Editing a nanobody against a bacterial STAS/SEC14 domain-containing protein

The surface this nanobody covers is formed mainly by two helices and an adjoining loop of its target, a bacterial STAS/SEC14 domain-containing protein. The loop and one helix offer threonines and charged side chains, while the other helix presents hydrophobic ones.

Target sequence: MQEITFITYKGVRILYEDLENAKQEDVLPWIERAKGVIRSQPEKSVLALLNVKNAKFDTEVTAALKEFAKGNEPYVKFAAVYGIEGLKEIIFKSVLTFTGRKNLVLCKTLEEAKDILASKV

Starting nanobody: QVQLQESGGGLVQAGGSLRLSCAASGSSRIIDLWDWDRQAPGKQRELVATITIKGRTVYADSVKGRFTISRDNAKNTVYLQMNSLKPEDTAVYYCNAQLYESEDTIDQYWGQGTQVTVSS

Predicted complex (target, then binder):
């Protein structure tokens, strides 16, 4: 089961959105849980770390992620995404284009993602 | 290999309608996911609408209620019906076709773009 939890890193509270090794069938239910957590937070307060390493996406997940990212925009201060390799880059560039968000970066390591988020306090 | 042919762009007065089409040729199978994007001069490319092979649709807030994406799988074609057009809709519109070849491979194809100009 894929997780969504708050962690503390260098004194900063980060929402860790763990989709590592997720199958496409796991992602849609996870999105529904994640909406509840994120959209209950104060506006522009969430520092989000999304881990999609080895996650499997289909067309339904791709479409759902576009809506998910757009609807989260009022609550997220900054987001970092880890685990984008090759083909997933197409999906996440499309998500960025759809949302128009400038408060999201793609990271090559989990440590880089955490460091960037910690810098946004 | 896969080639996309867009049509239906042009000049229209505000409040008018246009229907864009994009047909895929050279594909051995039905396109899995279609996007329509647009780009106005000096602005970033914007995703306008998405339709999946199962018929799930996504729309940008700026076009919701005015634009409708649809697909004809027999013709391997996507459409964008654009109603109640505004000057702000002026842009080059691009279709994008995606084939999910494996759990790790997505092939992506772009059209050349078609100009839509909405006069006030």

All structures and binding effects described here are computed, and none has been measured. Numbering runs sequentially along each chain, without an antibody scheme. Residues belong to the binder unless marked as the target's. Each variant is made from, and compared with, the best design so far, called the working design.

Are Leu33 to Val, Tyr100 to Trp and Thr105 to Ser expected to increase affinity? Leu33, in the first binding loop (CDR1), rests against target Thr59 and Thr62. In CDR3, Tyr100 contacts target Asp58 and Thr59 and hydrogen-bonds to target Thr62, while Thr105 grazes target Leu87.

Result: Yes, an increase is expected, and this becomes the working design. Trp100 gives up the hydrogen bond but covers target Asp58, Thr59, Thr62 and Ile91. Val33 touches only target Thr59, and Ser105 remains marginal. A salt bridge forms between Lys64 and target Glu67, while one between Asp35 and target Lys66 disappears. The larger ring may help, though no edit is isolated.

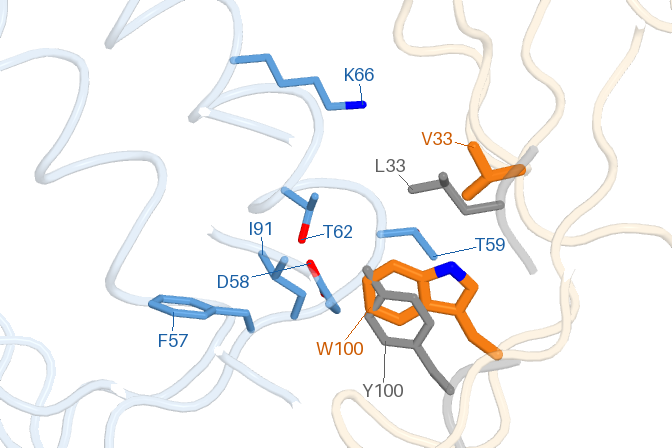
Tyr100 to Trp and Leu33 to Val near target Thr59, Thr62 and Ile91, with old side chains gray, new ones orange and target residues blue. Each close-up shows one of several predicted models, with close polar atoms joined by dashes; the discussion ignores those that don't recur across predictions.

Does Thr52 to Ser compromise recognition of the target? Thr52, in CDR2, lies against target Thr59 and Glu60 and hydrogen-bonds to the latter.

Result: Yes, predicted recognition is severely compromised, and the edit is dropped. No reliable bound arrangement emerges. Serine keeps the hydroxyl, so threonine's methyl group probably supplies packing or orients the hydrogen bond.

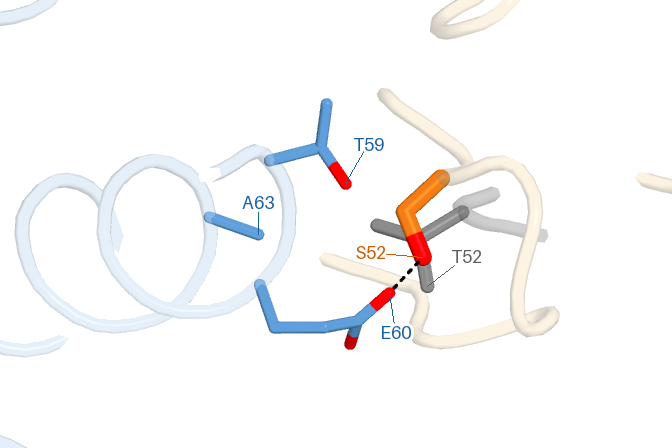
Thr52 to Ser beside target Thr59, Glu60 and Ala63.

Do Ile53 to Tyr, Arg56 to Lys and Asp104 to Glu weaken or strengthen binding? In CDR2, Ile53 grazes target Glu60, while Arg56 forms a salt bridge with it and contacts target Ala63 and Ala64. Asp104, in CDR3, leans on target Leu87.

Result: They greatly weaken predicted binding and are dropped. The binder's placement is uncertain. Every charge is preserved, which suggests that side-chain shape or length matters.

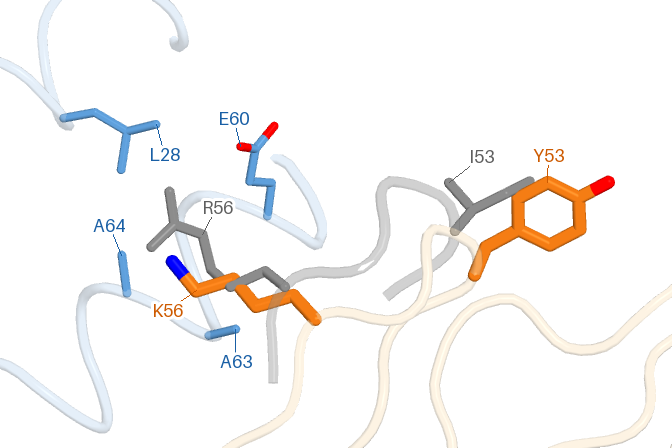
Arg56 to Lys and Ile53 to Tyr near target Glu60, Ala63 and Ala64.

With Ile106 to Ala, is binding tightened or loosened? In the working design, this CDR3 isoleucine has no consistent contact with the target.

Result: Greatly tightened, by the look of the prediction, and this becomes the working design. Ala106 only brushes target Leu87 and Ile90, but Leu47 now packs against target Thr97, Thr50 against target Lys66, and Ile53 against target Thr59. Arg56 moves its salt bridge from target Glu60 to target Glu67, which Lys64 releases. Removing bulk may let the whole binder settle differently.

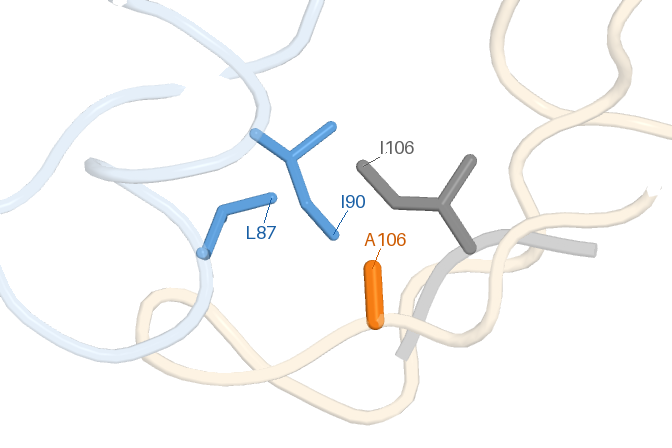
Ile106 to Ala beside target Leu87 and Ile90.

Does the variant with Val58 to Leu, Trp100 to Glu and Gln108 to Glu lose affinity? Val58, in CDR2, contacts target Ala63, Glu67 and Phe98. Trp100 now spans target Phe57, Asp58, Thr59, Thr62, Leu87 and Ile91, and Gln108, in CDR3, meets target Ile90.

Result: Yes, a large loss is predicted, and the variant is set aside. There is no dependable model of the complex. Putting a carboxylate in the ring's partly hydrophobic site is one plausible cause.

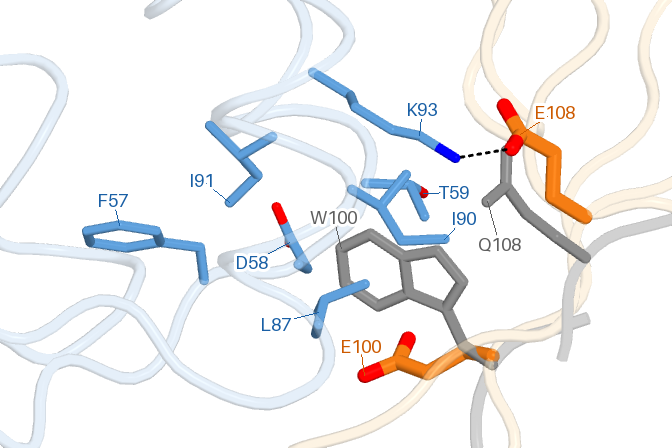
Trp100 to Glu and Gln108 to Glu near target Asp58, Leu87, Ile90 and Ile91.

Are Val33 to Phe, Arg56 to Trp and Gln108 to Glu expected to increase affinity? Val33 touches target Thr59, Arg56 pairs with target Glu67, and Gln108 rests on target Ile90.

Result: No; a large decrease is expected, and the working design stays. The new contacts are uncertain. Crowding by two aromatic side chains or loss of arginine's charge could be responsible.

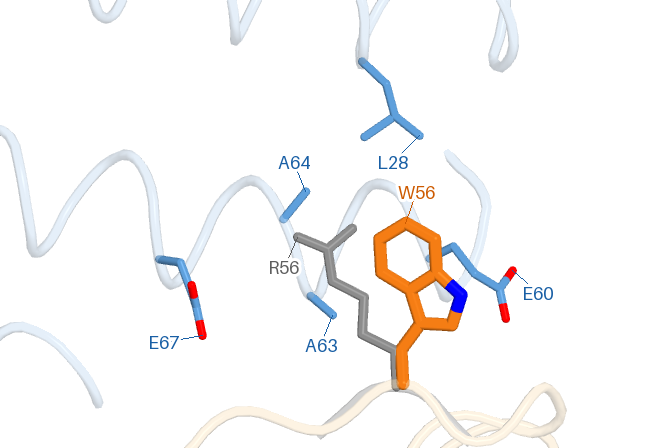
Arg56 to Trp near target Ala63, Ala64 and Glu67.

Do Thr52 to Leu, Ile53 to Ser and Trp100 to Glu compromise recognition? All three original residues touch target Thr59, and Thr52 also hydrogen-bonds to target Glu60.

Result: Yes, modelled recognition suffers badly, and none is kept. The binder finds no clear position. Leucine lacks the hydrogen-bonding hydroxyl and the other edits remove hydrophobic surface, so several losses may combine.

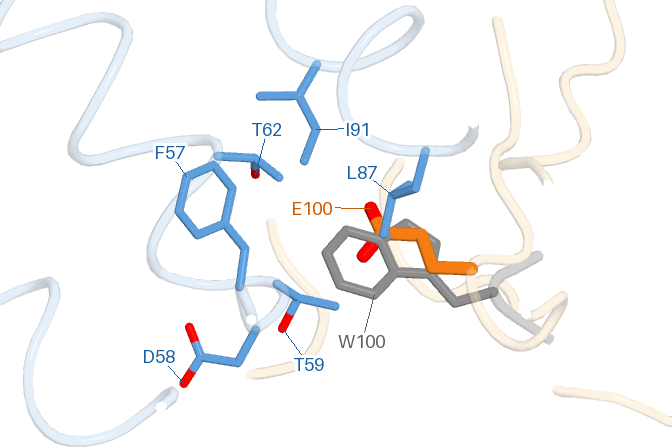
Trp100 to Glu, overlaid on the working design's pose, near target Thr59, Leu87 and Ile91.

Do Ile53 to Ser, Thr57 to Tyr and Glu103 to Asp weaken or strengthen binding? Ile53 contacts target Thr59, and Thr57, also in CDR2, skims target Glu67. Glu103, in CDR3, lies against target Gln24 and Lys56, hydrogen-bonding to the former.

Result: They weaken predicted binding and are dropped. Ser53 hardly reaches target Thr59, Tyr57 stays peripheral, and Asp103 retains only target Lys56. Packing against target Glu60 passes from Thr52 to Arg56. The shorter side chains at 53 and 103 may lack the necessary reach.

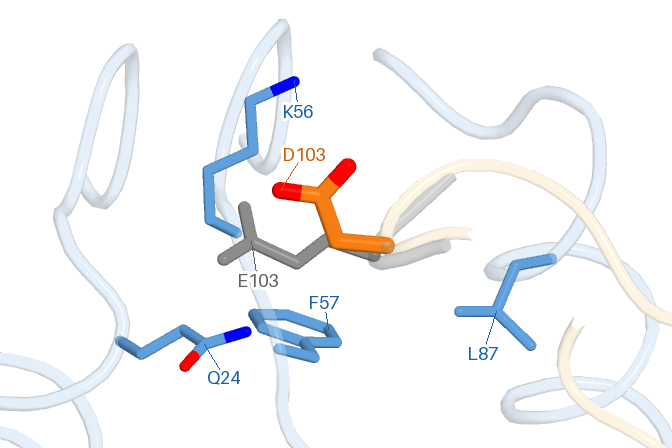
Glu103 to Asp near target Gln24 and Lys56.

With Val33 to Leu, Ile53 to Ser and Glu103 to Ser, is binding tightened or loosened? Val33 and Ile53 both meet target Thr59, and Glu103 reaches target Gln24 and Lys56.

Result: Much loosened, according to the prediction, so the working design stays. Leu33 regains target Thr62 as Trp100 loses it, and target Lys66 recovers its salt bridge with Asp35 and hydrogen bond with Thr50. Ser53 scarcely meets the target, however, and Ser103 loses target Gln24. The losses apparently outweigh the restored polar contacts.

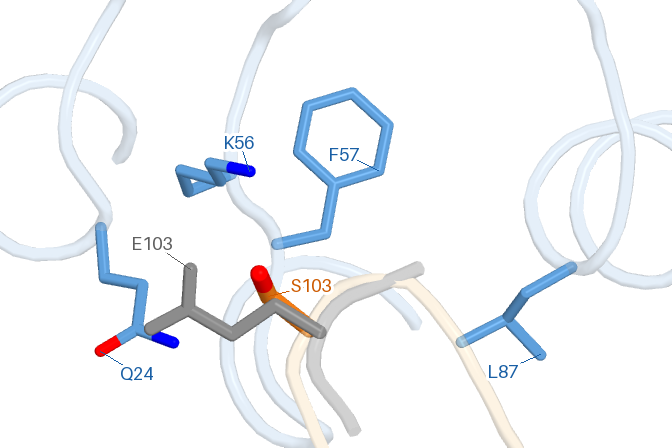
Glu103 to Ser near target Gln24 and Lys56.

Does the variant with Asp32 to Gln, Arg56 to Trp and Trp100 to His lose affinity? Asp32, in CDR1, brushes target Thr59, Arg56 pairs with target Glu67, and Trp100 reaches both target helices.

Result: Yes, predicted affinity falls sharply, and the variant is discarded. No trustworthy pose emerges. Histidine's smaller, more polar ring and the removal of arginine's charge are both plausible causes.

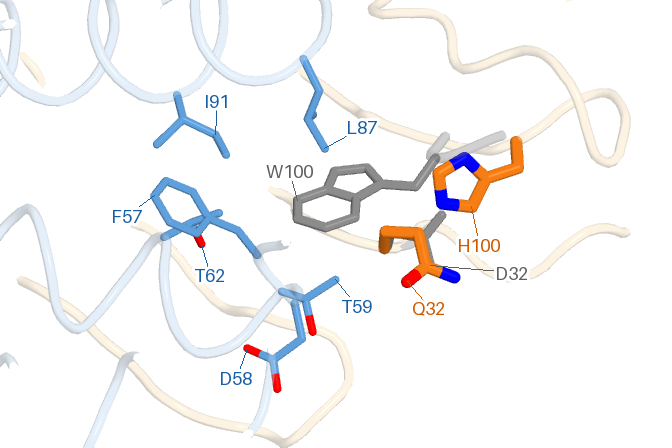
Trp100 to His and Asp32 to Gln, overlaid on the working design's pose, near target Asp58, Thr59 and Ile91.

Are Val33 to Tyr, Thr57 to Arg and Asp104 to Phe expected to increase affinity? Val33 contacts target Thr59, and Thr57 skims target Glu67. Asp104 now makes a salt bridge with target Lys56 and a backbone-to-backbone hydrogen bond with target Leu87.

Result: No; a steep decrease is expected, and none is kept. The complex is poorly defined. Phenylalanine cannot form the salt bridge, though added bulk at any of these positions might also interfere.

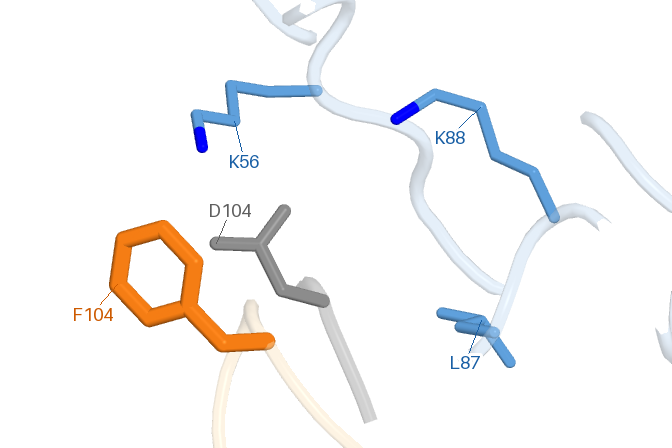
Asp104 to Phe, overlaid on the working design's pose, near target Lys56, Leu87 and Lys88.

Does Asp104 to Met alone compromise recognition? It replaces the acidic partner of target Lys56 with a flexible, nonpolar side chain.

Result: Yes, predicted recognition is heavily compromised, and Asp104 stays. The binder cannot be placed reliably. Methionine could still make the backbone hydrogen bond, which points to aspartate's charge or compact shape as the missing feature.

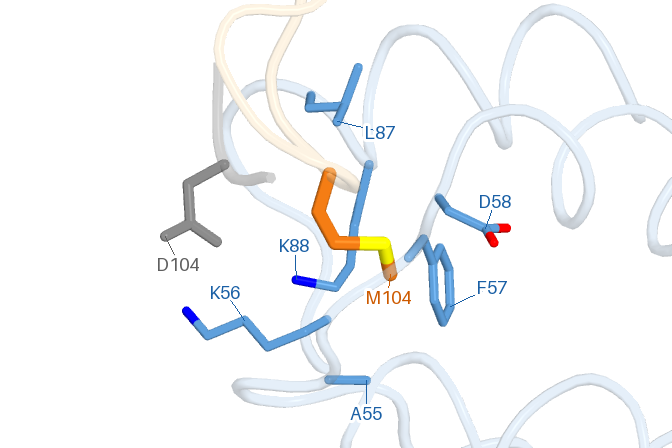
Asp104 to Met, overlaid on the working design's pose, near target Lys56, Leu87 and Lys88.

Do Asp32 to Val, Thr52 to Ile and Asp104 to Asn weaken or strengthen binding? Asp32 lightly touches target Thr59, Thr52 hydrogen-bonds to target Glu60, and Asp104 pairs with target Lys56.

Result: They weaken computed binding considerably and are dropped. The new contacts cannot be read with confidence. Isoleucine keeps threonine's branching without its hydroxyl, and asparagine lacks aspartate's charge, so two polar anchors may be lost together.

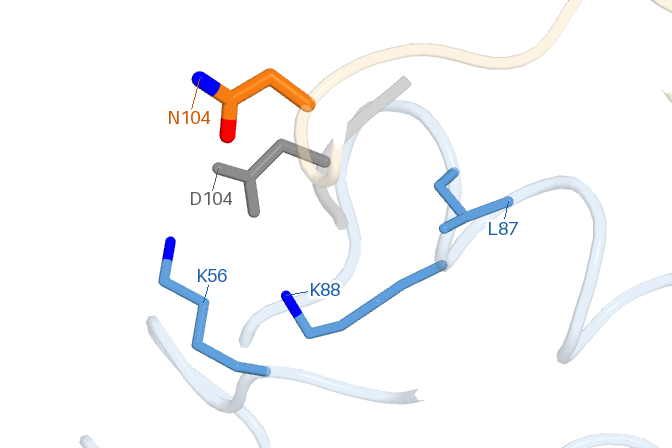
Asp104 to Asn, overlaid on the working design's pose, near target Lys56 and Leu87.

With Trp100 to Tyr, Glu103 to Asp and Gln108 to Glu, is binding tightened or loosened? Trp100 spans the target's loop and helices, Glu103 contacts target Gln24 and Lys56, and Gln108 meets target Ile90.

Result: Markedly loosened in the prediction, so the working design stays. Tyr100 hydrogen-bonds to target Thr62 but misses target Phe57 and Ile91. Asp103 merely grazes target Leu87, Glu108 keeps target Ile90, and Ile53 loses its packing against target Thr59. The recovered hydrogen bond seems insufficient to offset the reduced coverage.

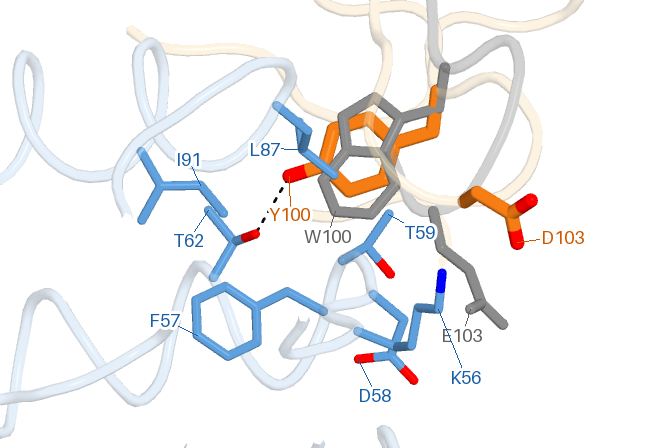
Trp100 to Tyr and Glu103 to Asp near target Lys56, Phe57, Thr62 and Ile91.

Does the variant with only Asp104 to Asn lose affinity? The carboxylate paired with target Lys56 becomes a neutral amide of similar size.

Result: Yes, a large loss is predicted, and Asp104 stays. No convincing pose is found. With shape nearly unchanged, charge is the likeliest explanation. The earlier glutamate variant kept the charge and also fared poorly, but it lengthened the side chain and carried other edits.

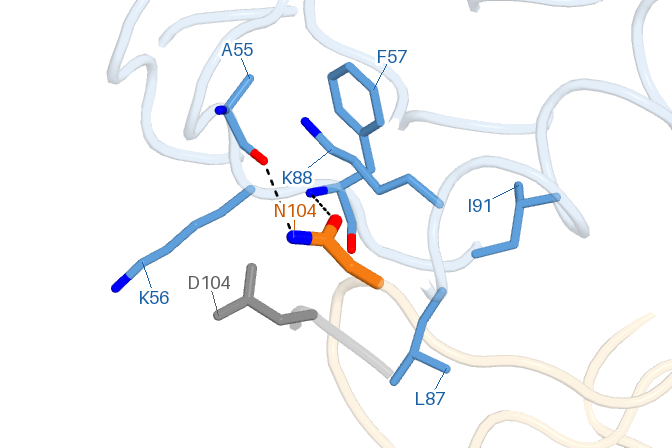
Asp104 to Asn near target Lys56, Leu87 and Lys88.

Are Trp100 to Glu, Glu103 to Asp and Ser105 to Thr expected to increase affinity? Trp100 covers the patch around target Asp58 and Ile91, Glu103 hydrogen-bonds to target Gln24, and Ser105 brushes target Leu87.

Result: No; a large decrease is expected, and the edits are discarded. As in every variant with Glu100, the bound arrangement is uncertain. Lost ring packing and repulsion from target Asp58 could contribute, as could the shorter Asp103.

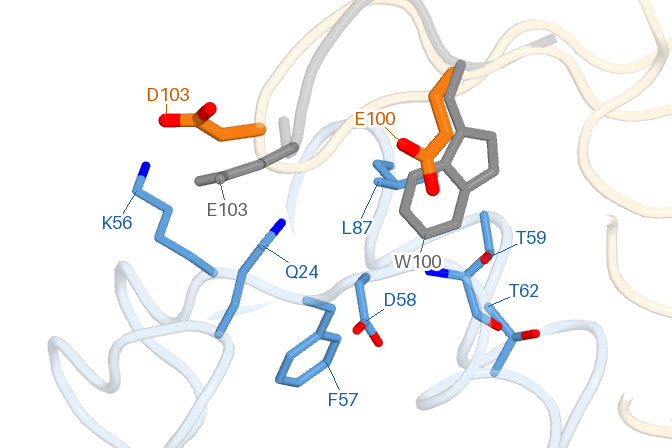
Trp100 to Glu and Glu103 to Asp, overlaid on the working design's pose, near target Gln24, Lys56 and Asp58.

Do Thr52 to Asp, Val58 to Pro and Asp104 to Pro compromise recognition? Thr52 hydrogen-bonds to target Glu60, Val58 contacts target Ala63, Glu67 and Phe98, and Asp104 engages target Lys56 and Leu87.

Result: Yes, predicted recognition is severely impaired, and none is kept. The binder's position is unresolved. Asp52 may repel target Glu60, while prolines restrict the backbone, and Pro104 cannot form a salt bridge.

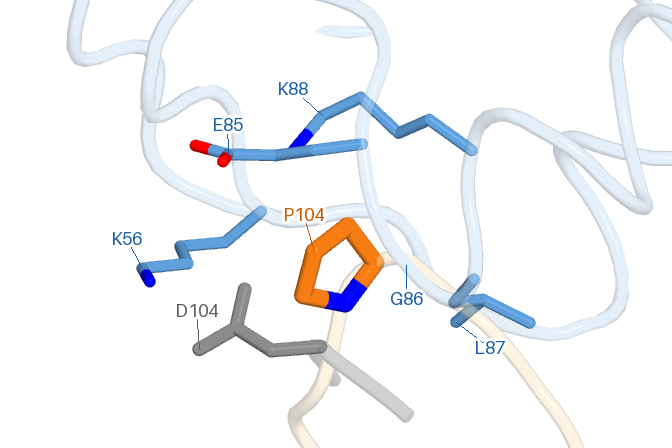
Asp104 to Pro, overlaid on the working design's pose, near target Lys56, Gly86 and Leu87.

Does Thr50 to Gln weaken or strengthen binding? Thr50, in CDR2, sits against target Lys66.

Result: It greatly weakens predicted binding, and Thr50 stays. No reliable contacts are available to explain this, but the longer glutamine may not fit.

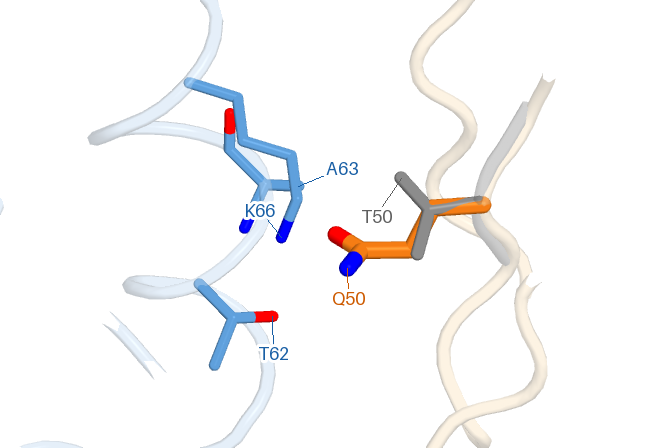
Thr50 to Gln, overlaid on the working design's pose, near target Thr62, Ala63 and Lys66.

The best design overall carries Leu33 to Val, Tyr100 to Trp, Thr105 to Ser and Ile106 to Ala. It is predicted to bind far better than the starting nanobody, with a confidently modelled interface.

Final sequence: QVQLQESGGGLVQAGGSLRLSCAASGSSRIIDVWDWDRQAPGKQRELVATITIKGRTVYADSVKGRFTISRDNAKNTVYLQMNSLKPEDTAVYYCNAQLWESEDSADQYWGQGTQVTVSS

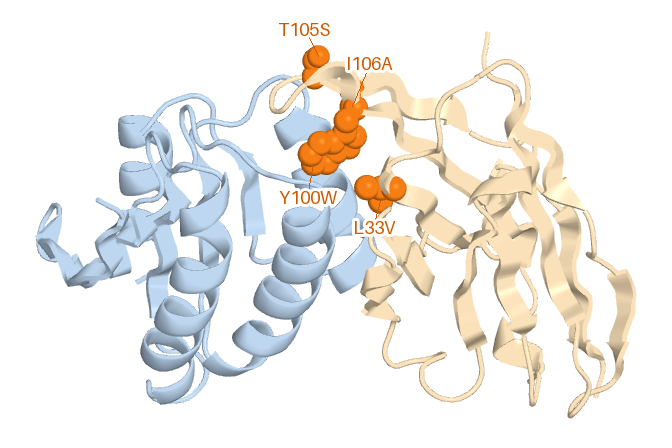
The final complex, with the target pale blue, the binder pale orange and side chains that differ from the start as orange spheres.

For this target, the predictions favor a CDR3 with aspartate at 104, facing target Lys56, and a small alanine at 106. In CDR2 they favor threonines at 50 and 52, against target Lys66 and Glu60 respectively. Single edits support each of these preferences.

Combined edits suggest, less firmly, a broad tryptophan ring at 100, a glutamate at 103 long enough to reach target Gln24, arginine at 56 near target Glu67, and branched hydrophobic residues at 33, 53 and 58. The predictions argue against neutralizing 104, restoring bulk at 106, trimming 52 or lengthening 50, and more tentatively against a smaller or charged side chain at 100.